Interviewer: The target is the type IV pilus assembly protein PilV from Panacagrimonas perspica.

Target sequence: MLVLSGAVAGLAQLQAVALREAAEARARSEAALLARAKLDELRAYSPLTTGTRGIDESDDVAGVASFHRSWTVSRQYFCDPDAPPSITPCASDPSPPQPALLALRVTVAWQDRDGVSQRFVLDSNVAVPISRGPPRPAG

Starting binder: SPREQRQRGLQILLNALNSDRRDEDLLNFVTDTLIYHSKGFKDEKVKEALAQLIAAKEKGASFETRKAAAKQLIAAAQQQ

Predicted structure:
Amino acid sequence: MLVLSGAVAGLAQLQAVALREAAEARARSEAALLARAKLDELRAYSPLTTGTRGIDESDDVAGVASFHRSWTVSRQYFCDPDAPPSITPCASDPSPPQPALLALRVTVAWQDRDGVSQRFVLDSNVAVPISRGPPRPAG
Amino acid sequence: SPREQRQRGLQILLNALNSDRRDEDLLNFVTDTLIYHSKGFKDEKVKEALAQLIAAKEKGASFETRKAAAKQLIAAAQQQ
């Protein structure tokens, strides 16, 4: 009786752990899908939406988690060297305009059932040709 | 420091190449940037990797060959 009851309790506990692991895997898979969706959007509009802004977006996925999605887009140039060799990143826009590398980062954050903060980060890059400048505000 | 800034620049270019996308424009950007900025290295391994990247670009080698040559140059330069 006691030996059988202990085995049943052990199996129930193992099943509970397995279900928790599956739930966290599902949350991480959903976070990855949300990150990819935003990244694809940024790739489609990156020359027109370039800036340094992070934008926080909240997505509730019923039965999974409440997700917070944010993103940044930054331009990267490489400076002409005063003394070669130099592969030095520049913060300033060059004159005349040069091709740029856009660094795209999407972060999706949520809390698991224990209240522990979880994150998924997706990075990508886009080359921007010389003839395009940053978007201008309507004016 | 200049060395730290160089390591940052090389890492940015390496991260760009590690995309799972076949992106010709991105590879061309990285290749042109490396060719322009790597001419001053004195190390023989860097000079050889630079020559191989230039040759791969000039003969129109495959995407994967050009990507590998760019990665080899980055790796050699990171050791400096």
């Amino acid at each position: 009786m006691l030996v059988l009851s202990g085995a049943v309790a052990g199996l129930a506990q193992l099943q509970a752990v397995a279900l928790r692991e599956a739930a966290e895997a599902r949350a991480r898979s959903e976070a990855a899908l949300l990150a990819r969706a935003k990244l694809d959007e940024l790739r489609a509009y990156s020359p027109l939406t370039t800036g340094t802004r992070g934008i926080d977006e909240s997505d509730d996925v019923a039965g999974v988690a409440s997700f917070h999605r944010s993103w940044t887009v930054s331009r990267q140039y490489f400076c002409d060297p005063d003394a070669p060799p130099s592969i030095t990143p520049c913060a300033s826009d060059p004159s005349p305009p040069q091709p740029a590398l856009l660094a795209l980062r999407v972060t999706v954050a949520w809390q698991d059932r224990d209240g522990v903060s979880q994150r998924f980060v997706l990075d990508s890059n886009v080359a921007v040709p010389i003839s395009r400048g940053p978007p201008r505000p309507a004016g | 420091s200049p060395r730290e800034q160089r390591q940052r620049g090389l890492q940015i270019l390496l991260n760009a190449l590690n995309s799972d996308r076949r992106d010709e424009d991105l590879l061309n950007f990285v290749t042109d940037t490396l060719i322009y900025h790597s001419k001053g290295f004195k190390d023989e391994k860097v000079k050889e990797a630079l020559a191989q990247l230039i040759a791969a670009k000039e003969k129109g080698a495959s995407f994967e060959t050009r990507k590998a040559a760019a990665k080899q140059l980055i790796a050699a330069a990171q050791q400096q």

Designer: Every structure and effect here is a model's prediction, plausible but unverified by experiment.

Interviewer: Take F29S+H37Q. Binder F29 covers target F78, P99, A100, L101 and A127, while binder H37 hydrogen-bonds to the target backbone at C79 and S86. Is this an improvement on the starting design, our reference?

Designer: No, it's predicted to be on par, so the reference stays. S29 trades the ring's contacts for a hydrogen bond to target A100, and Q37 bonds to target C79, I87 and Q98. The polar gains may offset the lost packing.

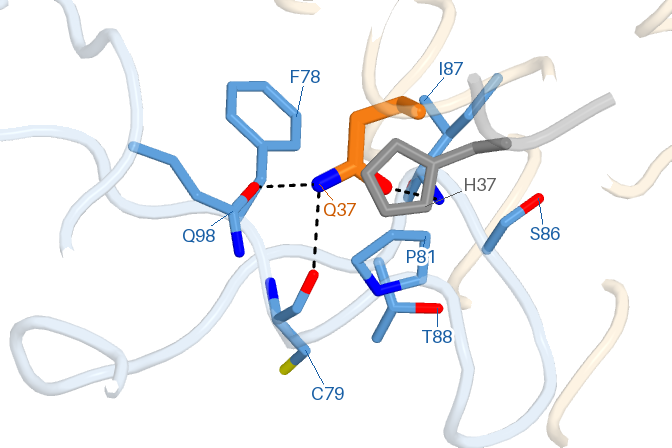
H37Q near target C79, I87 and Q98, with the old side chain gray, the new one orange and target residues blue. Here and below, any dashes link polar atoms that lie close in one sampled model; the description keeps to bonds found in a majority of the models.

Interviewer: In the binder, L13 touches target F78, L26 touches target N125, and N15 just reaches it. Is binding worse or better with L13M+N15F+L26H?

Designer: Far worse, by prediction. The model finds no reliable complex, so there are no contacts to explain why.

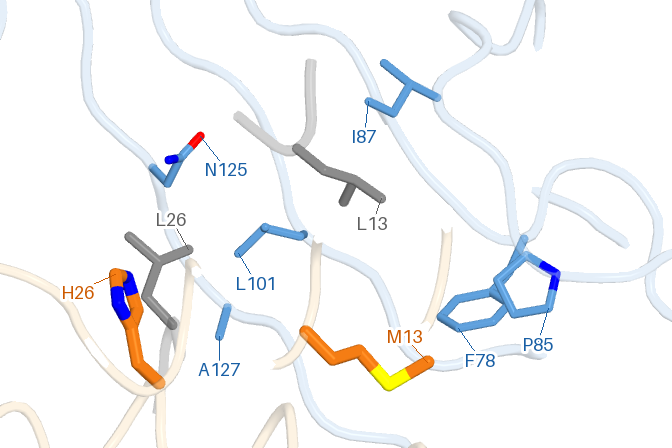
L13M and L26H with target F78 and N125.

Interviewer: Binder R21 sits near target R43, a like charge, and binder E64 has no lasting contact. What does R21Q+F29S+E64D do?

Designer: Predicted binding strength is about unchanged. Q21 removes the charge conflict, S29 keeps only target A127, and binder L26, V30 and D32 gain contacts. Those neighbors may compensate for the missing ring.

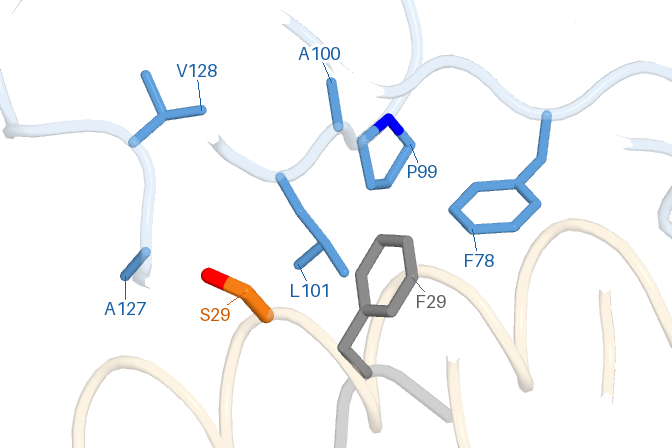
F29S with target F78, L101 and A127.

Interviewer: Does L13F+H37Q, changing two binder residues that touch target F78, improve complementarity?

Designer: No, modelled binding worsens. F13 adds target I87 and L101, but Q37 makes no hydrogen bonds here, and it and binder T33 both lose target F78. Those losses may outweigh the gain in this setting.

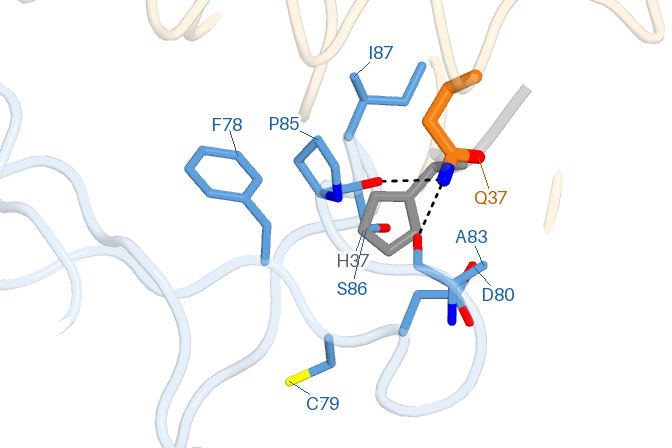
H37Q with target F78, S86 and I87.

Interviewer: Does F29W+H37V, replacing the binder's ring over target L101 and its bonds to the target backbone, give a stronger partner?

Designer: No, a much weaker one is predicted, with no dependable placement. Valine's side chain cannot hydrogen-bond and tryptophan may be too large, but I can't separate the two.

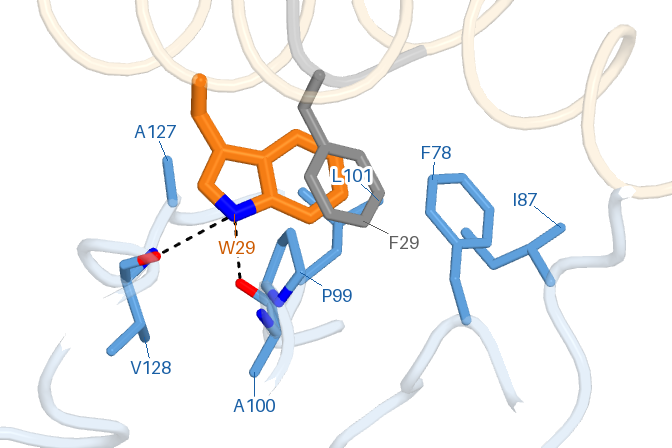
F29W with target F78, P99 and L101.

Interviewer: Binder Q5 rests against target T88, and binder R21 against target R43. Assess whether Q5E+R21P+F29S damages binding.

Designer: It doesn't; computed binding is stable. E5 keeps its contact, P21 has none, and binder D20 forms a salt bridge with target R43. The ring at binder position 29 again looks dispensable.

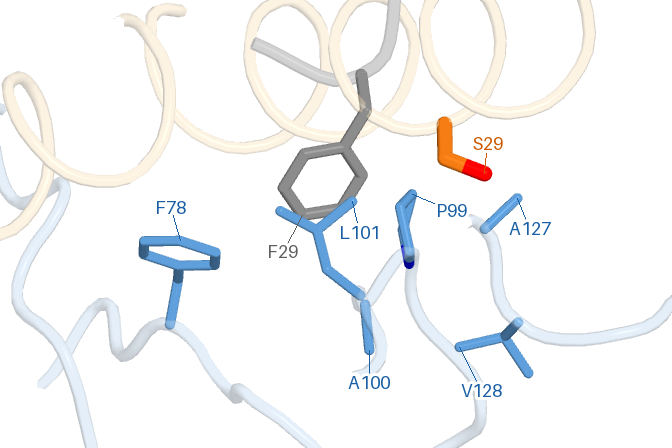
F29S with target P99, L101 and A127.

Interviewer: Binder G9 skims target F78, I87 and P89. Binder I12 meets target Q76, F78 and P89, and binder F41 meets target P85. Is G9S+I12V+F41L an improvement?

Designer: No, it's a predicted step backward. S9 bonds to the backbone of target I87 and L41 keeps its contact, but the shorter V12 loses target F78 and P89. That lost nonpolar contact is a plausible cause.

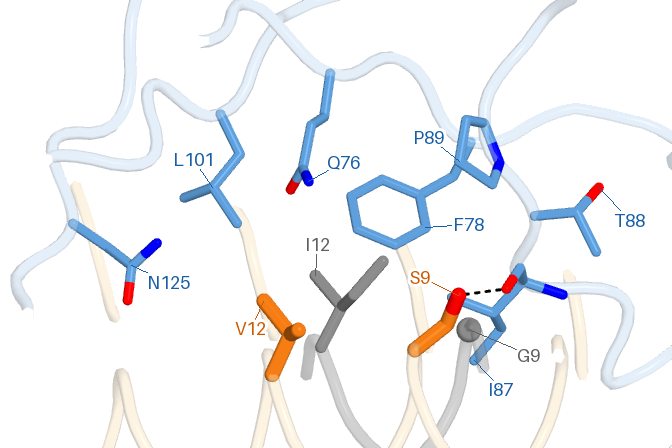
G9S and I12V with target F78, I87 and P89.

Interviewer: Binder A16 lies against target L101 and N125. Is binding worse or better with A16F+F29L+F41Y, which also replaces the rings touching target F78 and P85?

Designer: Much worse in the model, which cannot place the binder convincingly. Alanine already reaches the target, so phenylalanine may not fit, though the other edits could contribute.

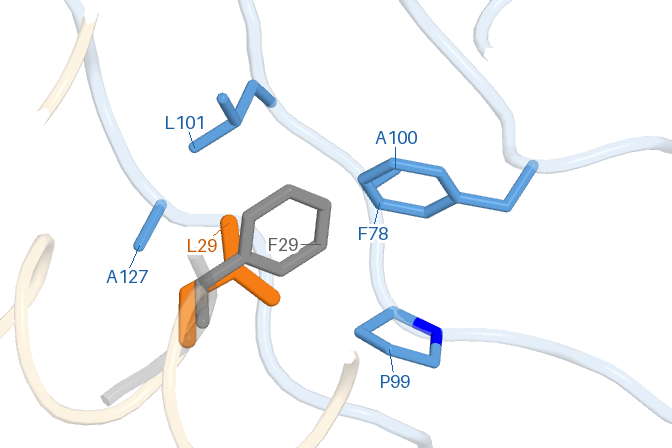
F29L with target F78, L101 and A127.

Interviewer: Binder T33 touches only target F78, one helical turn from binder F29. What is the impact of F29S+T33I?

Designer: Predicted binding strength increases, and this becomes the reference. I33 contacts target F78, P99, A100 and L101, taking over most of the old ring's patch, while S29 touches target A127. Earlier F29S mutants were neutral, so a nonpolar isoleucine on this nonpolar surface probably helps, perhaps using room the serine frees.

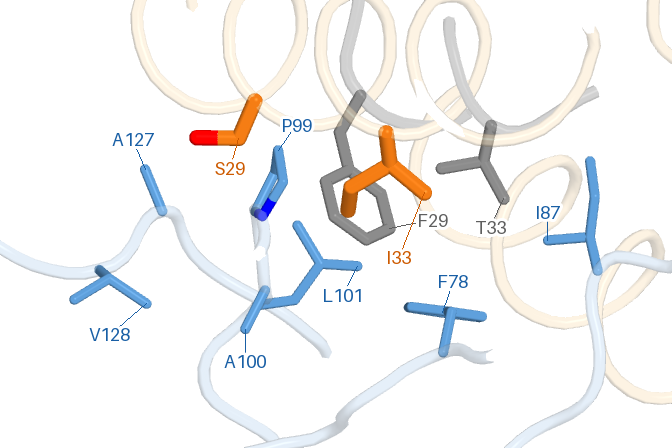
F29S and T33I with target F78, P99, A100 and L101.

Interviewer: Binder A16 now only brushes target L101 and N125, binder R21 remains beside target R43, and binder D25 grazes target A127. Does A16Y+R21M+D25P improve complementarity?

Designer: No, predicted binding worsens sharply, and no credible complex emerges. Bulk at binder position 16 is again suspect, and proline could disturb the binder's second helix.

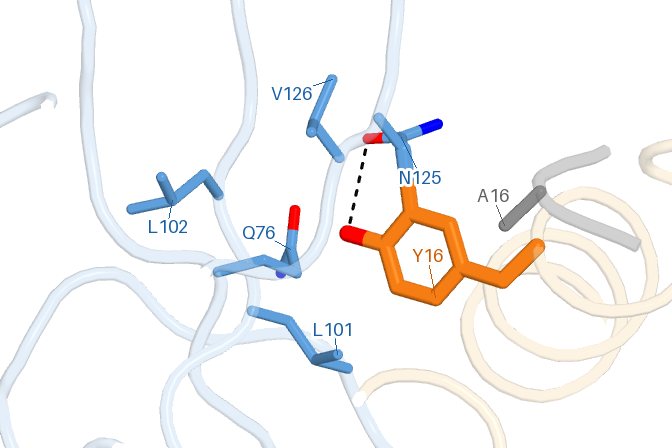
A16Y with target L101 and N125.

Interviewer: Binder P2 is just within reach of target D82, binder R8 touches target P89, and binder Y36 touches target Q98 and P99. Does P2R+R8L+Y36I make a stronger partner?

Designer: No, an equivalent one is expected, and the reference stays. L8 and I36 keep their proline contacts, and R2 remains marginal. These positions seem tolerant.

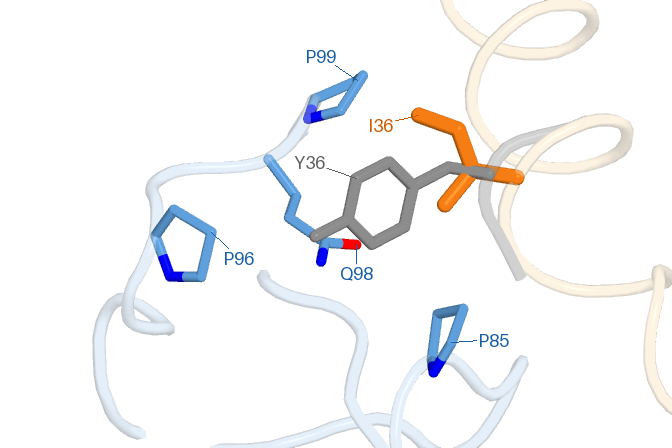
Y36I with target Q98 and P99.

Interviewer: Does L13G+F41V, at the binder's contacts with target F78 and P85, damage binding?

Designer: It does; modelled binding suffers. G13 touches nothing consistently, and V41 moves to target P84. Glycine probably leaves a gap beside target F78 and may loosen the first helix.

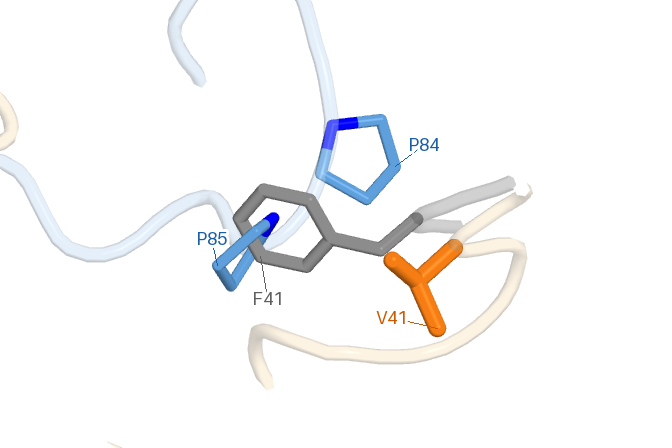
F41V with target P84 and P85, the old binder laid onto the new pose.

Interviewer: Binder R6 touches target S86. Is R6M+A16L+R21Q, which also alters the residues near target L101 and R43, an improvement?

Designer: No, it's a large predicted step backward. M6 keeps its contact, Q21 hardly reaches target R43, and L16 meets target L101 and N125. But binder I12 loses target Q76 and binder L26 loses target N125, so the leucine may wedge its neighbors away.

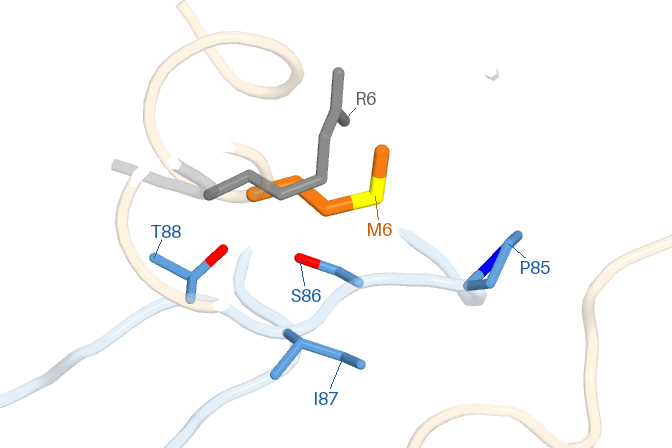
R6M with target S86 and I87.

Interviewer: Q5G+S29F+I33T changes the contact with target T88 and restores the original pair facing target A127 and F78. Worse or better?

Designer: Worse, as computed. F29 recovers its patch, T33 retreats to target F78, and G5 makes only faint contact. This supports the serine and isoleucine pair, although the glycine may share the blame.

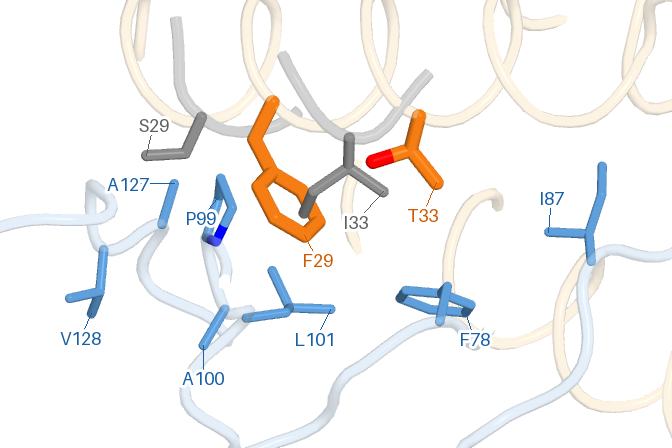
S29F and I33T with target F78, L101 and A127.

Interviewer: Binder G9 and L34 both graze target I87, and binder F41 touches target P85. What does G9N+L34A+F41Y do?

Designer: Predicted binding strength falls steeply. The binder repositions, N9 meets target F78, and A34 and Y41 lose contact. Binder Q5, R8 and I12 come away from target T88 and P89, suggesting that asparagine crowds the first helix off this loop.

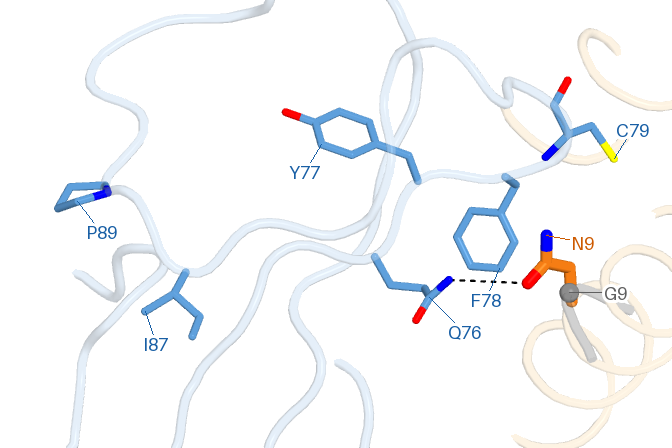
G9N with target F78, I87 and P89.

Interviewer: Binder L26 touches target N125 and V126, binder I33 covers the nonpolar patch, and binder H37 now bonds to target F78, D80 and Q98. Does L26A+I33F+H37V improve complementarity?

Designer: No, modelled binding is far worse, and the binder sits differently. A26 makes little contact, F33 misses target L101, and V37 keeps only target I87. The lost hydrogen bonds are one likely cost.

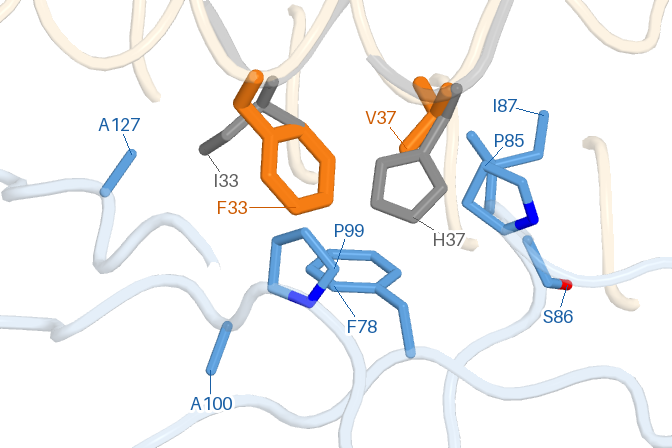
I33F and H37V with target F78, I87 and P99, the old binder laid onto the new pose.

Interviewer: Does P2D+R8A+I33A, at the residues facing target D82, P89 and the F78 patch, give a stronger partner?

Designer: No, a far weaker one is predicted, with no trustworthy arrangement. Binder positions 2 and 8 have tolerated other edits, so I mainly suspect that A33 leaves the patch uncovered.

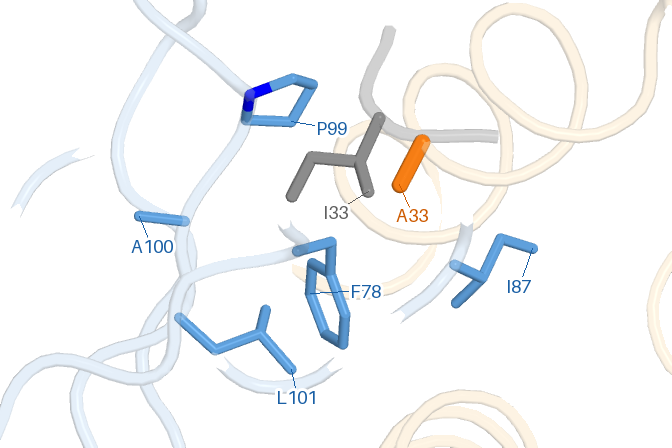
I33A with target F78, P99 and L101.

Interviewer: L13F+L26N+H37Q replaces the leucines on target F78 and N125, plus the histidine bonded to target D80 and Q98. Does it damage binding?

Designer: It doesn't; predicted binding improves, making this the reference. The binder settles into a new position. F13 spans target F78, I87 and L101, N26 bonds to target N125, including its backbone, and Q37 bonds to the target backbone at C79 and I87. Binder R21 leaves target R43 and bonds to target D123.

The amides likely suit these exposed backbone groups. L13F+H37Q was predicted to hurt the starting design, so the difference may lie in N26, the S29 and I33 background, or both.

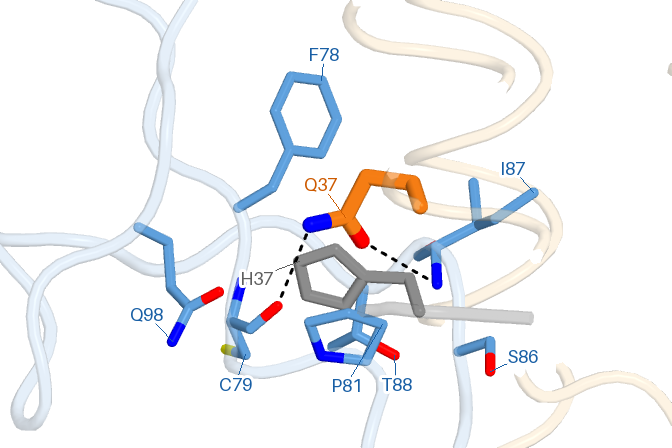
H37Q with target C79, P81 and I87.

Interviewer: Binder Q5 touches target T88, and binder D32 has no stable contact. Is Q5A+D32E an improvement?

Designer: No, it's on par in the prediction, and the reference stays. A5 only skims target T88 and its neighbors, and E32 just reaches target A127. Both seem peripheral.

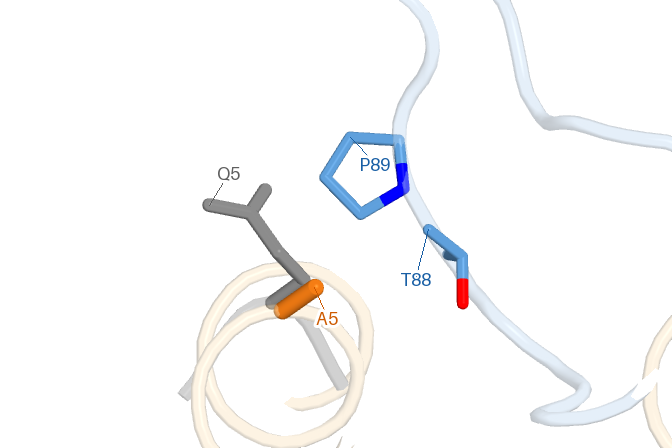
Q5A with target T88 and P89.

Interviewer: Which design is best overall?

Designer: The one carrying L13F+L26N+S29 and I33 from F29S+T33I, together with H37Q. It is predicted to bind far better than the start, with a confidently modelled interface.

Final binder: SPREQRQRGLQIFLNALNSDRRDEDNLNSVTDILIYQSKGFKDEKVKEALAQLIAAKEKGASFETRKAAAKQLIAAAQQQ

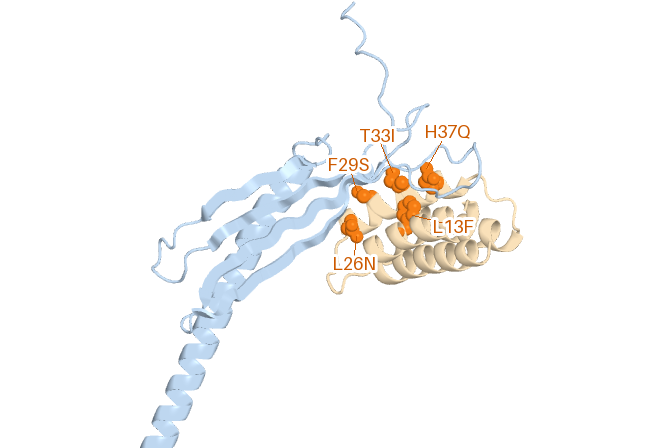
The final complex, with the target pale blue, the binder pale orange and side chains that differ from the start as orange spheres.

Interviewer: What does this target want from a binder?

Designer: The predictions favor nonpolar cover around target F78, I87, P99 and L101, supplied by binder I12, F13 and I33, with a small serine at position 29. On either side they favor hydrogen bonds, from binder N26 to the target strand at N125 and from binder Q37 to the target backbone at C79 and I87. These residues were favored in combination and may not help singly.

Binder positions 2, 5, 8, 32 and 36 look more forgiving. The predictions argue for keeping binder F41 and against enlarging G9 or A16, shortening I12, putting glycine at 13, alanine or phenylalanine at 33, or valine at 37, although each of those edits came with others.